Q: My target is a bacterial DUF1905 domain-containing protein: MKEPGINYQFSAKVCHHSSSPEMPGWMLVLLPKKLSFEIRKLFKELEEGWGRMKVIAQIGKSEWRTAIWFDTKQGTYLLPIKAEIRKKEQIVKDQVVNIVIMINI

My starting minibinder is: QSREEILERLFRKFMRELERFVERLAREYGLSRSEFRELKAFAVEELAAAYFFMQNEPQRINEEALRDFFREMVRDIKEELRERVQ

Structure prediction before any mutation:
């Protein structure tokens, strides 16, 4: 029997970021700092390069494969929310959303 | 050249390669114009996020690591598309 993954639930405000005018922007949420440290403590060995860790994310009715990334400057994981999910769940900048992340799956 | 300049150059190269790859997938699977735009947006947004995080740790930048990341992106895009067209 395969061990089940671990679920984490949190609420976060949707933010926009753009690295430069020539790079497209992206939309994201920050995981809470305490949750980020707990996840990293437990699952650091699953991190790929640049703090990337594959997860399954859920917002509303949508569930999708994606990744969280550890931002060393903020000390939190960041979760990108792809355009398809934003369209399906009618997510806009500054909206607070409830998110479930499933790790180790 | 600085590591930031190397990163920018490699990401521009990978951006072009990714766009060509998504175009090939769109033809292979007969995607509509709307479906193609959504798949391209997905790929481009993933690369933009990666660029941000790689800029934060430039000491880890090298062609092998970026190639491995790109390979994973290609695999993820194929898997996503297969799940949609089943």
């Amino acid at each position: 029997m395969k061990e089940p993954g671990i679920n984490y639930q949190f609420s976060a405000k949707v933010c926009h970021h753009s690295s430069s005018p020539e790079m497209p922007g992206w939309m994201l949420v920050l995981l809470p700092k305490k949750l980020s440290f707990e996840i990293r403590k437990l699952f650091k060995e699953l991190e790929e390069g640049w703090g990337r860790m594959k997860v399954i994310a859920q917002i509303g009715k949508s569930e999708w494969r994606t990744a969280i990334w550890f931002d060393t400057k903020q000390g939190t994981y960041l979760l990108p929310i792809k355009a398809e999910i934003r369209k399906k769940e009618q997510i806009v900048k500054d909206q607070v959303v409830n998110i479930v992340i499933m790790i180790n799956i | 050249q600085s590591r930031e300049e190397i990163l920018e150059r490699l990401f521009r190269k990978f951006m072009r390669e990714l766009e060509r790859f998504v175009e090939r997938l769109a033809r292979e699977y007969g995607l509509s114009r709307s479906e193609f735009r959504e798949l391209k947006a997905f790929a481009v947004e993933e690369l933009a996020a990666a660029y941000f995080f790689m800029q934060n740790e430039p000491q880890r930048i090298n062609e092998e690591a970026l190639r491995d990341f790109f390979r994973e992106m290609v695999r993820d895009i194929k898997e996503e598309l297969r799940e949609r067209v089943q």

Where do they meet?

A: Mainly the binder's second and third helices lie against target strands and loops bearing the aromatic Trp26, Trp50 and Trp69 and the positively charged Arg52, Lys54, Arg65 and Lys82. All structures and outcomes here are computed from modelled interfaces, not measured.

Q: If we swap in E45M, does the binder hold on any differently?

A: Yes, it is predicted to lose hold. The binder's Glu45, in helix 2, hydrogen-bonds to the backbone of target Ala83 and forms a salt bridge with Arg86. Methionine can replace neither interaction, a plausible cause, though the variant has no reliable pose.

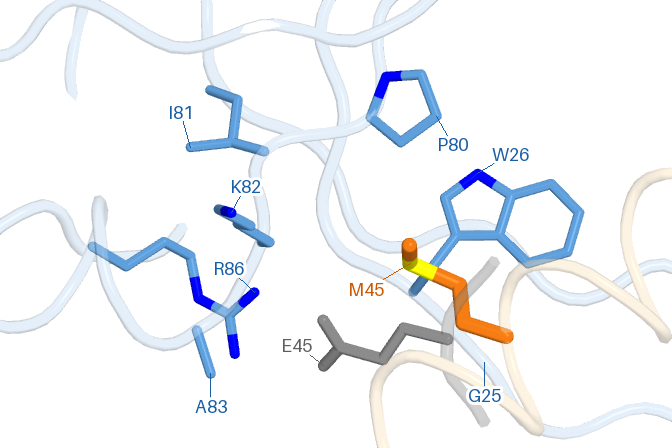
E45M near target Ala83 and Arg86, with the old side chain gray, the new one orange and target residues blue. These views use one predicted model apiece and draw its polar contacts as dashes; only those that persist from model to model count as bonds in the text.

Q: Should I prioritize E57N?

A: No, predicted binding falls. Glu57, in the binder's loop after helix 2, rests against target Trp50. The shorter asparagine yields no dependable pose, so its contacts are unknown.

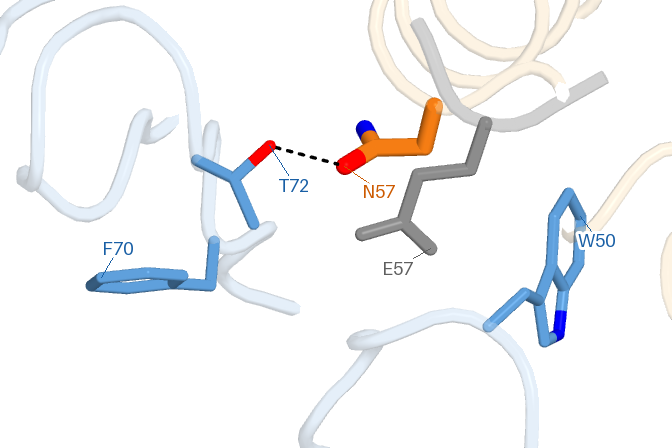
E57N near target Trp50, Phe70 and Thr72.

Q: After E79N, does it bind more or less avidly?

A: Less avidly, the prediction suggests. Glu79 in binder helix 3 pairs with target Arg65, while asparagine finds no lasting partner. The binder's Glu45 also loses its backbone hydrogen bond, which may contribute.

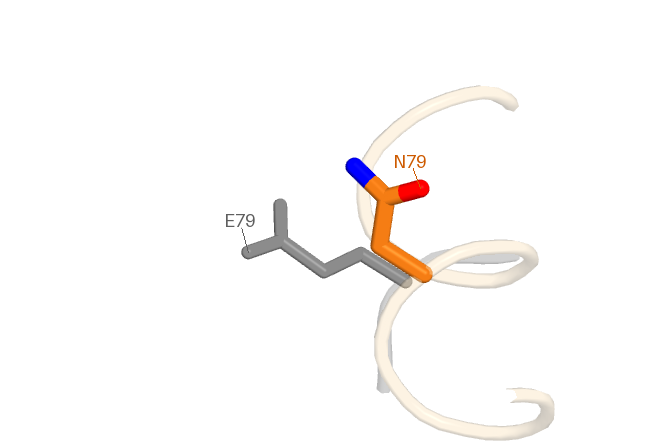
E79N, with the old binder laid onto the new pose.

Q: Does E83R change its hold?

A: Yes, it is predicted to hold on better, and becomes the baseline for further substitutions. Surprisingly, this helix 3 position trades a salt bridge with target Arg65 for a like charge beside it. But the pose shifts, and the binder's Glu46 gains a hydrogen bond to target Thr66 and a salt bridge with Lys82, which may outweigh the repulsion.

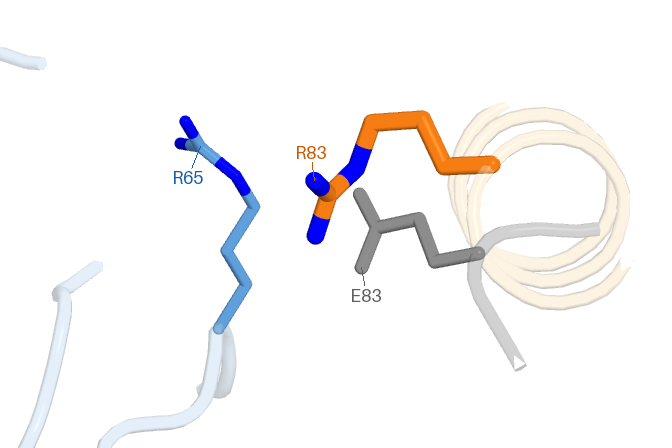
E83R beside target Arg65.

Q: Is E45F worth prioritizing?

A: No, expected binding falls sharply. The binder's Glu45 now touches target Trp26 and still bonds to the Ala83 backbone. Phenylalanine, like methionine, gives no trustworthy pose, suggesting that hydrophobic bulk cannot replace that polar anchor.

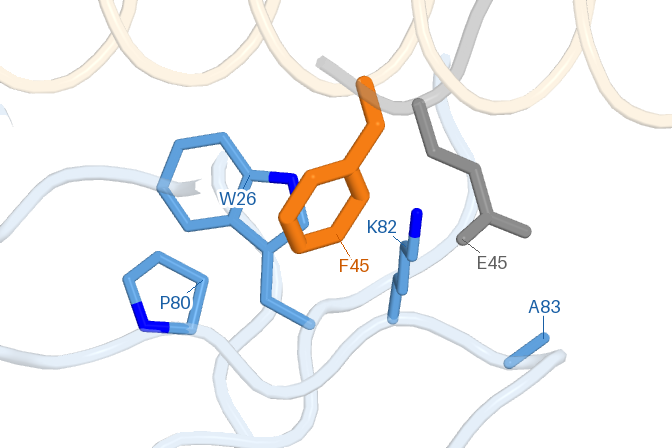
E45F near target Trp26, Lys82 and Ala83.

Q: Is binding more or less avid after F69L?

A: Apparently neither; predicted binding is about the same, so the baseline stays. Phe69 in binder helix 3 lies against target Gly49, Trp50, Arg52 and Trp69. Leucine gives up Arg52 and Trp69 but reaches Glu48. A new salt bridge from binder Glu72 to target Lys54 may compensate.

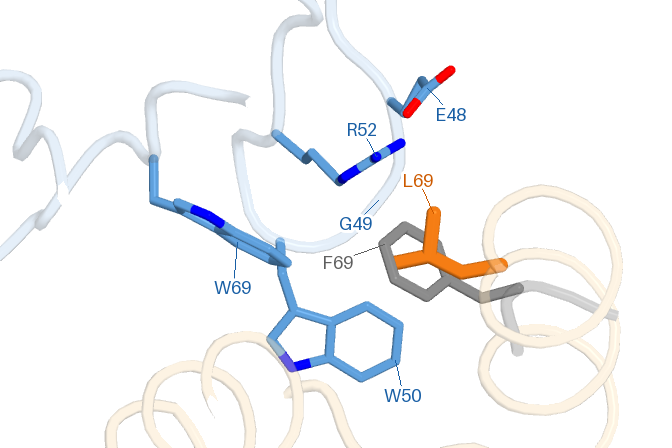
F69L among target Glu48, Gly49, Trp50, Arg52 and Trp69.

Q: Does it hold on differently with E57R?

A: Not really; the modelled hold is much as before, and Glu57 stays. In the baseline, that glutamate hydrogen-bonds to target Thr72. Arginine bonds instead to the backbone of target Trp50 and Phe70, seemingly an even trade.

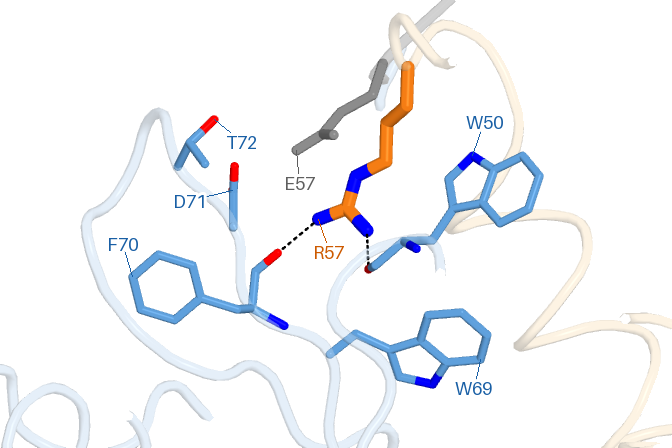
E57R near target Trp50, Phe70 and Thr72.

Q: Should I prioritize F52V when choosing what to make?

A: No, computed binding falls. Phe52 in binder helix 2 spans target His17, Ser18, Ser19 and Trp26. Valine reaches only Trp26 and is probably too small to cover this patch.

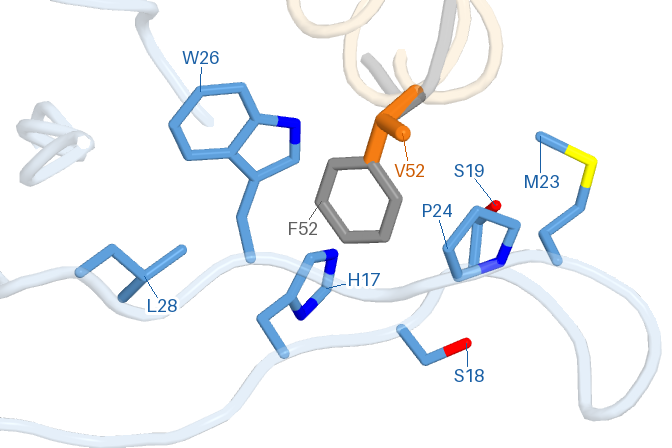
F52V near target His17, Ser18, Ser19 and Trp26.

Q: And after R83A, more or less avidly?

A: Less avidly, by prediction. Alanine removes the like charge near target Arg65 but makes no steady contact. The earlier gain therefore seems to involve arginine itself, beyond the removal of glutamate, though its contacts don't explain how.

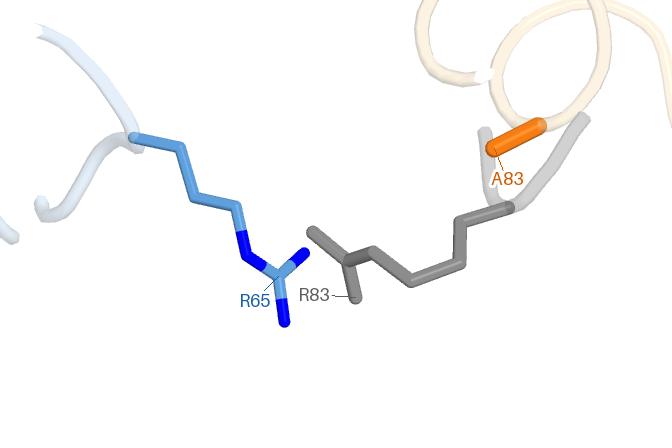
R83A beside target Arg65.

Q: If we swap in F53M, does the hold change?

A: Yes, the predicted hold improves, and Met53 joins Arg83 in the baseline. In binder helix 2, Phe53 touches target Trp69, Leu78 and Pro80; methionine touches Trp69 and Asp71. Its flexible chain may let the helix settle better, since binder Ala49 now meets Trp69 too.

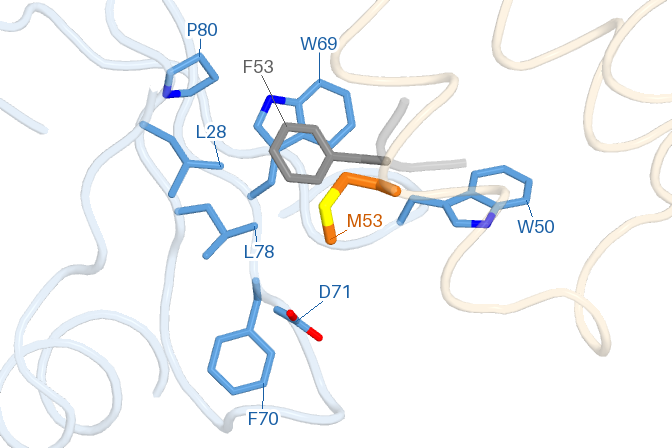
F53M among target Trp69, Asp71, Leu78 and Pro80.

Q: Does E57N deserve priority on this baseline?

A: No, predicted binding drops steeply. Asparagine leans on target Trp50 and lacks glutamate's hydrogen bond to Thr72, while binder Glu46 loses its bond to target Thr66. Given arginine's result, this position may need a longer polar side chain to reach a bonding partner.

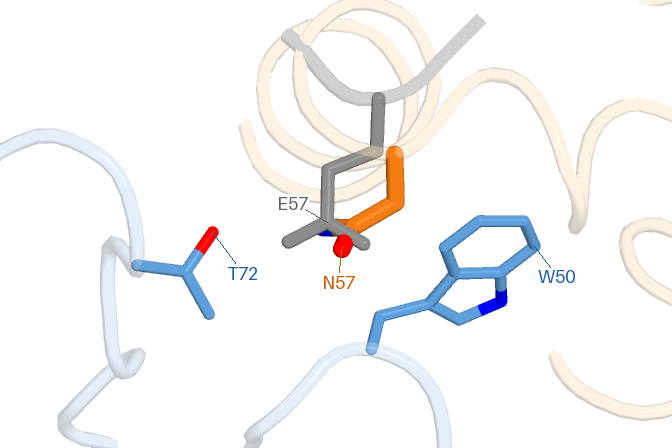
E57N near target Trp50 and Thr72.

Q: With Met53 in place, does F69L bind more or less avidly?

A: Far less avidly, in the prediction. Leucine keeps target Trp69 but loses Gly49, Trp50 and Arg52. Only F53M separates this baseline from that of the earlier F69L round, so the binder's Phe69 appears to matter more once its Phe53 ring is gone.

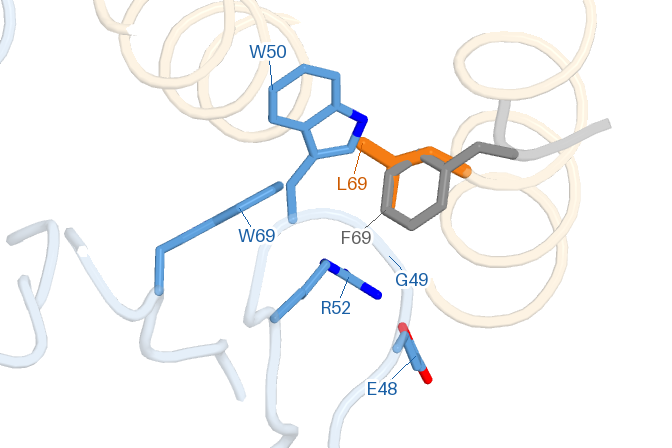
F69L near target Gly49, Trp50, Arg52 and Trp69.

Q: Does E72T alter the hold?

A: Yes, it is expected to hold on better, and Thr72 enters the baseline. Glu72 in binder helix 3 has no steady partner at this stage, and threonine only grazes target Arg52. These contacts don't explain the gain.

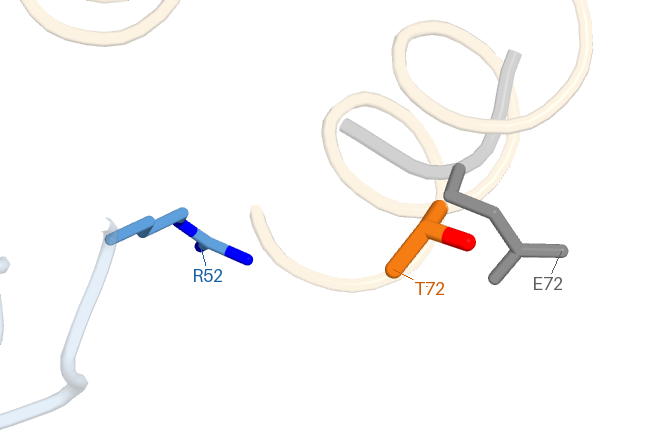
E72T beside target Arg52.

Q: Should I prioritize D76E?

A: No, modelled binding falls a long way. Asp76 in binder helix 3 forms salt bridges with target Arg52 and Lys54. Glutamate keeps both and also presses against Arg52. Its extra length may displace the binder, whose Glu46 loses its hydrogen bond to target Thr66 and whose Leu66 leaves target Trp50.

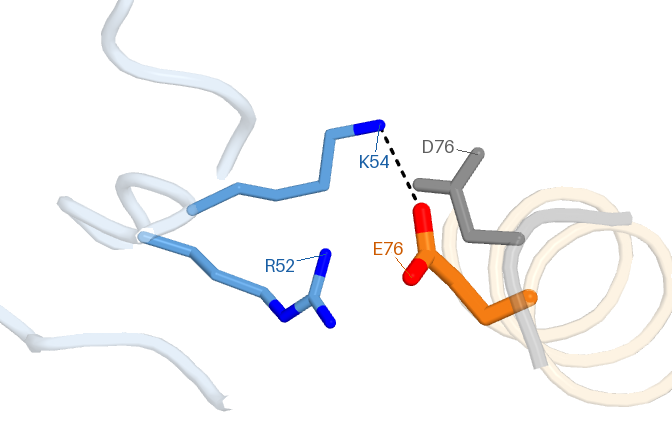
D76E beside target Arg52 and Lys54.

Q: With Thr72 present, is F69L more or less avid?

A: Much less avid, as computed. Leucine retains target Gly49, Trp50 and Trp69 but loses Glu48 and Arg52. Again, the broader ring seems important alongside the binder's Met53.

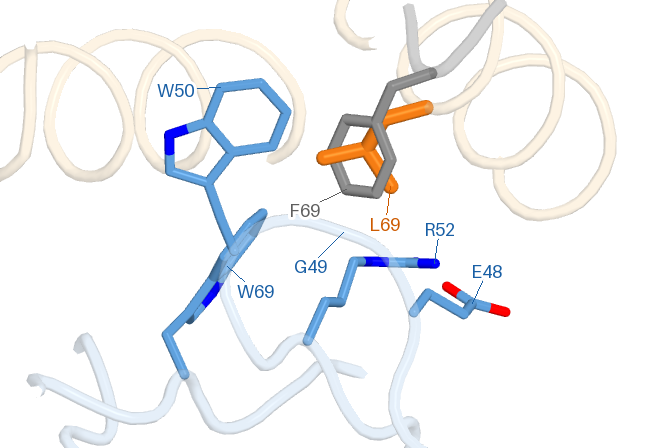
F69L among target Glu48, Gly49, Trp50, Arg52 and Trp69.

Q: If we swap in F11L, does it hold on differently?

A: Yes, it is predicted to lose much of its hold. Phe11 in binder helix 1 just brushes target Met23, and leucine contacts it more fully. However, binder Glu46 loses its bond to target Thr66, and binder Leu66 leaves target Trp50. The cost may be indirect, perhaps through altered packing between the binder's helices.

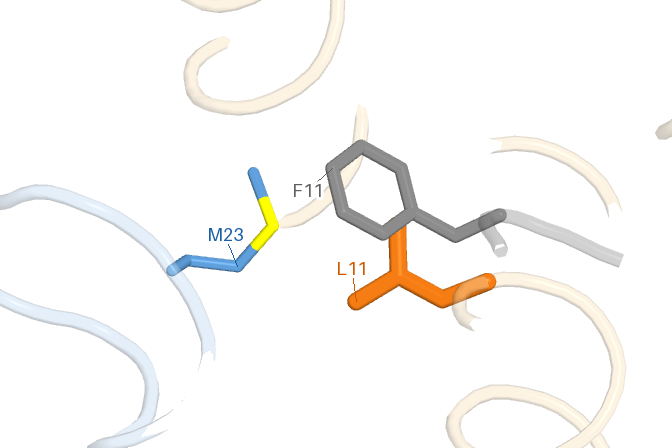
F11L near target Met23, with the old binder laid onto the new pose.

Q: Where does that leave the design?

A: The best design carries F53M, E72T and E83R, and is predicted to bind far better than the start: QSREEILERLFRKFMRELERFVERLAREYGLSRSEFRELKAFAVEELAAAYFMMQNEPQRINEEALRDFFRTMVRDIKEELRRRVQ

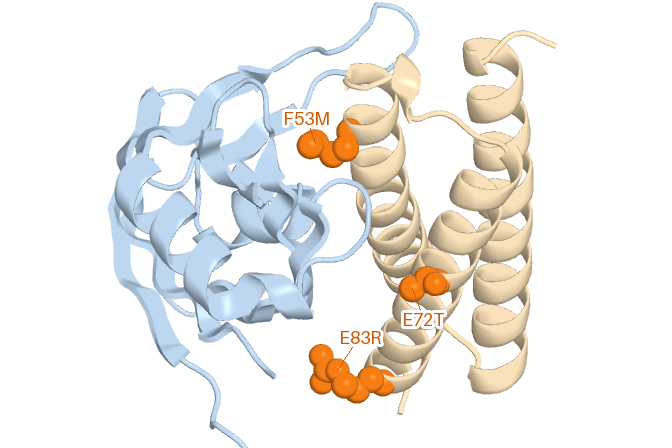
The final complex, with the target pale blue, the binder pale orange and the substituted side chains as orange spheres.

Q: What does this target want from a binder?

A: The predictions favor hydrophobic cover for its tryptophans: the binder's aromatic Phe52 on target Trp26, its flexible Met53 on Trp69, and its Phe69 across Trp50 and Trp69. Around these they favor polar anchors of suitable length: binder Glu45 to the target's Ala83 backbone, Glu46 to its Thr66 and Lys82, Glu57 to its Thr72, and the short Asp76 to its Arg52 and Lys54. Glu46 is never substituted, so its role is inferred from contacts. They also favor the binder's Arg83, Thr72 and Phe11, for less evident reasons.

They disfavor hydrophobic replacements at binder position 45, asparagine at 57 or 79, valine at 52, a longer acid at 76, and leucine at 69 once Met53 is present. A substitution tolerated on one baseline can be costly on the next.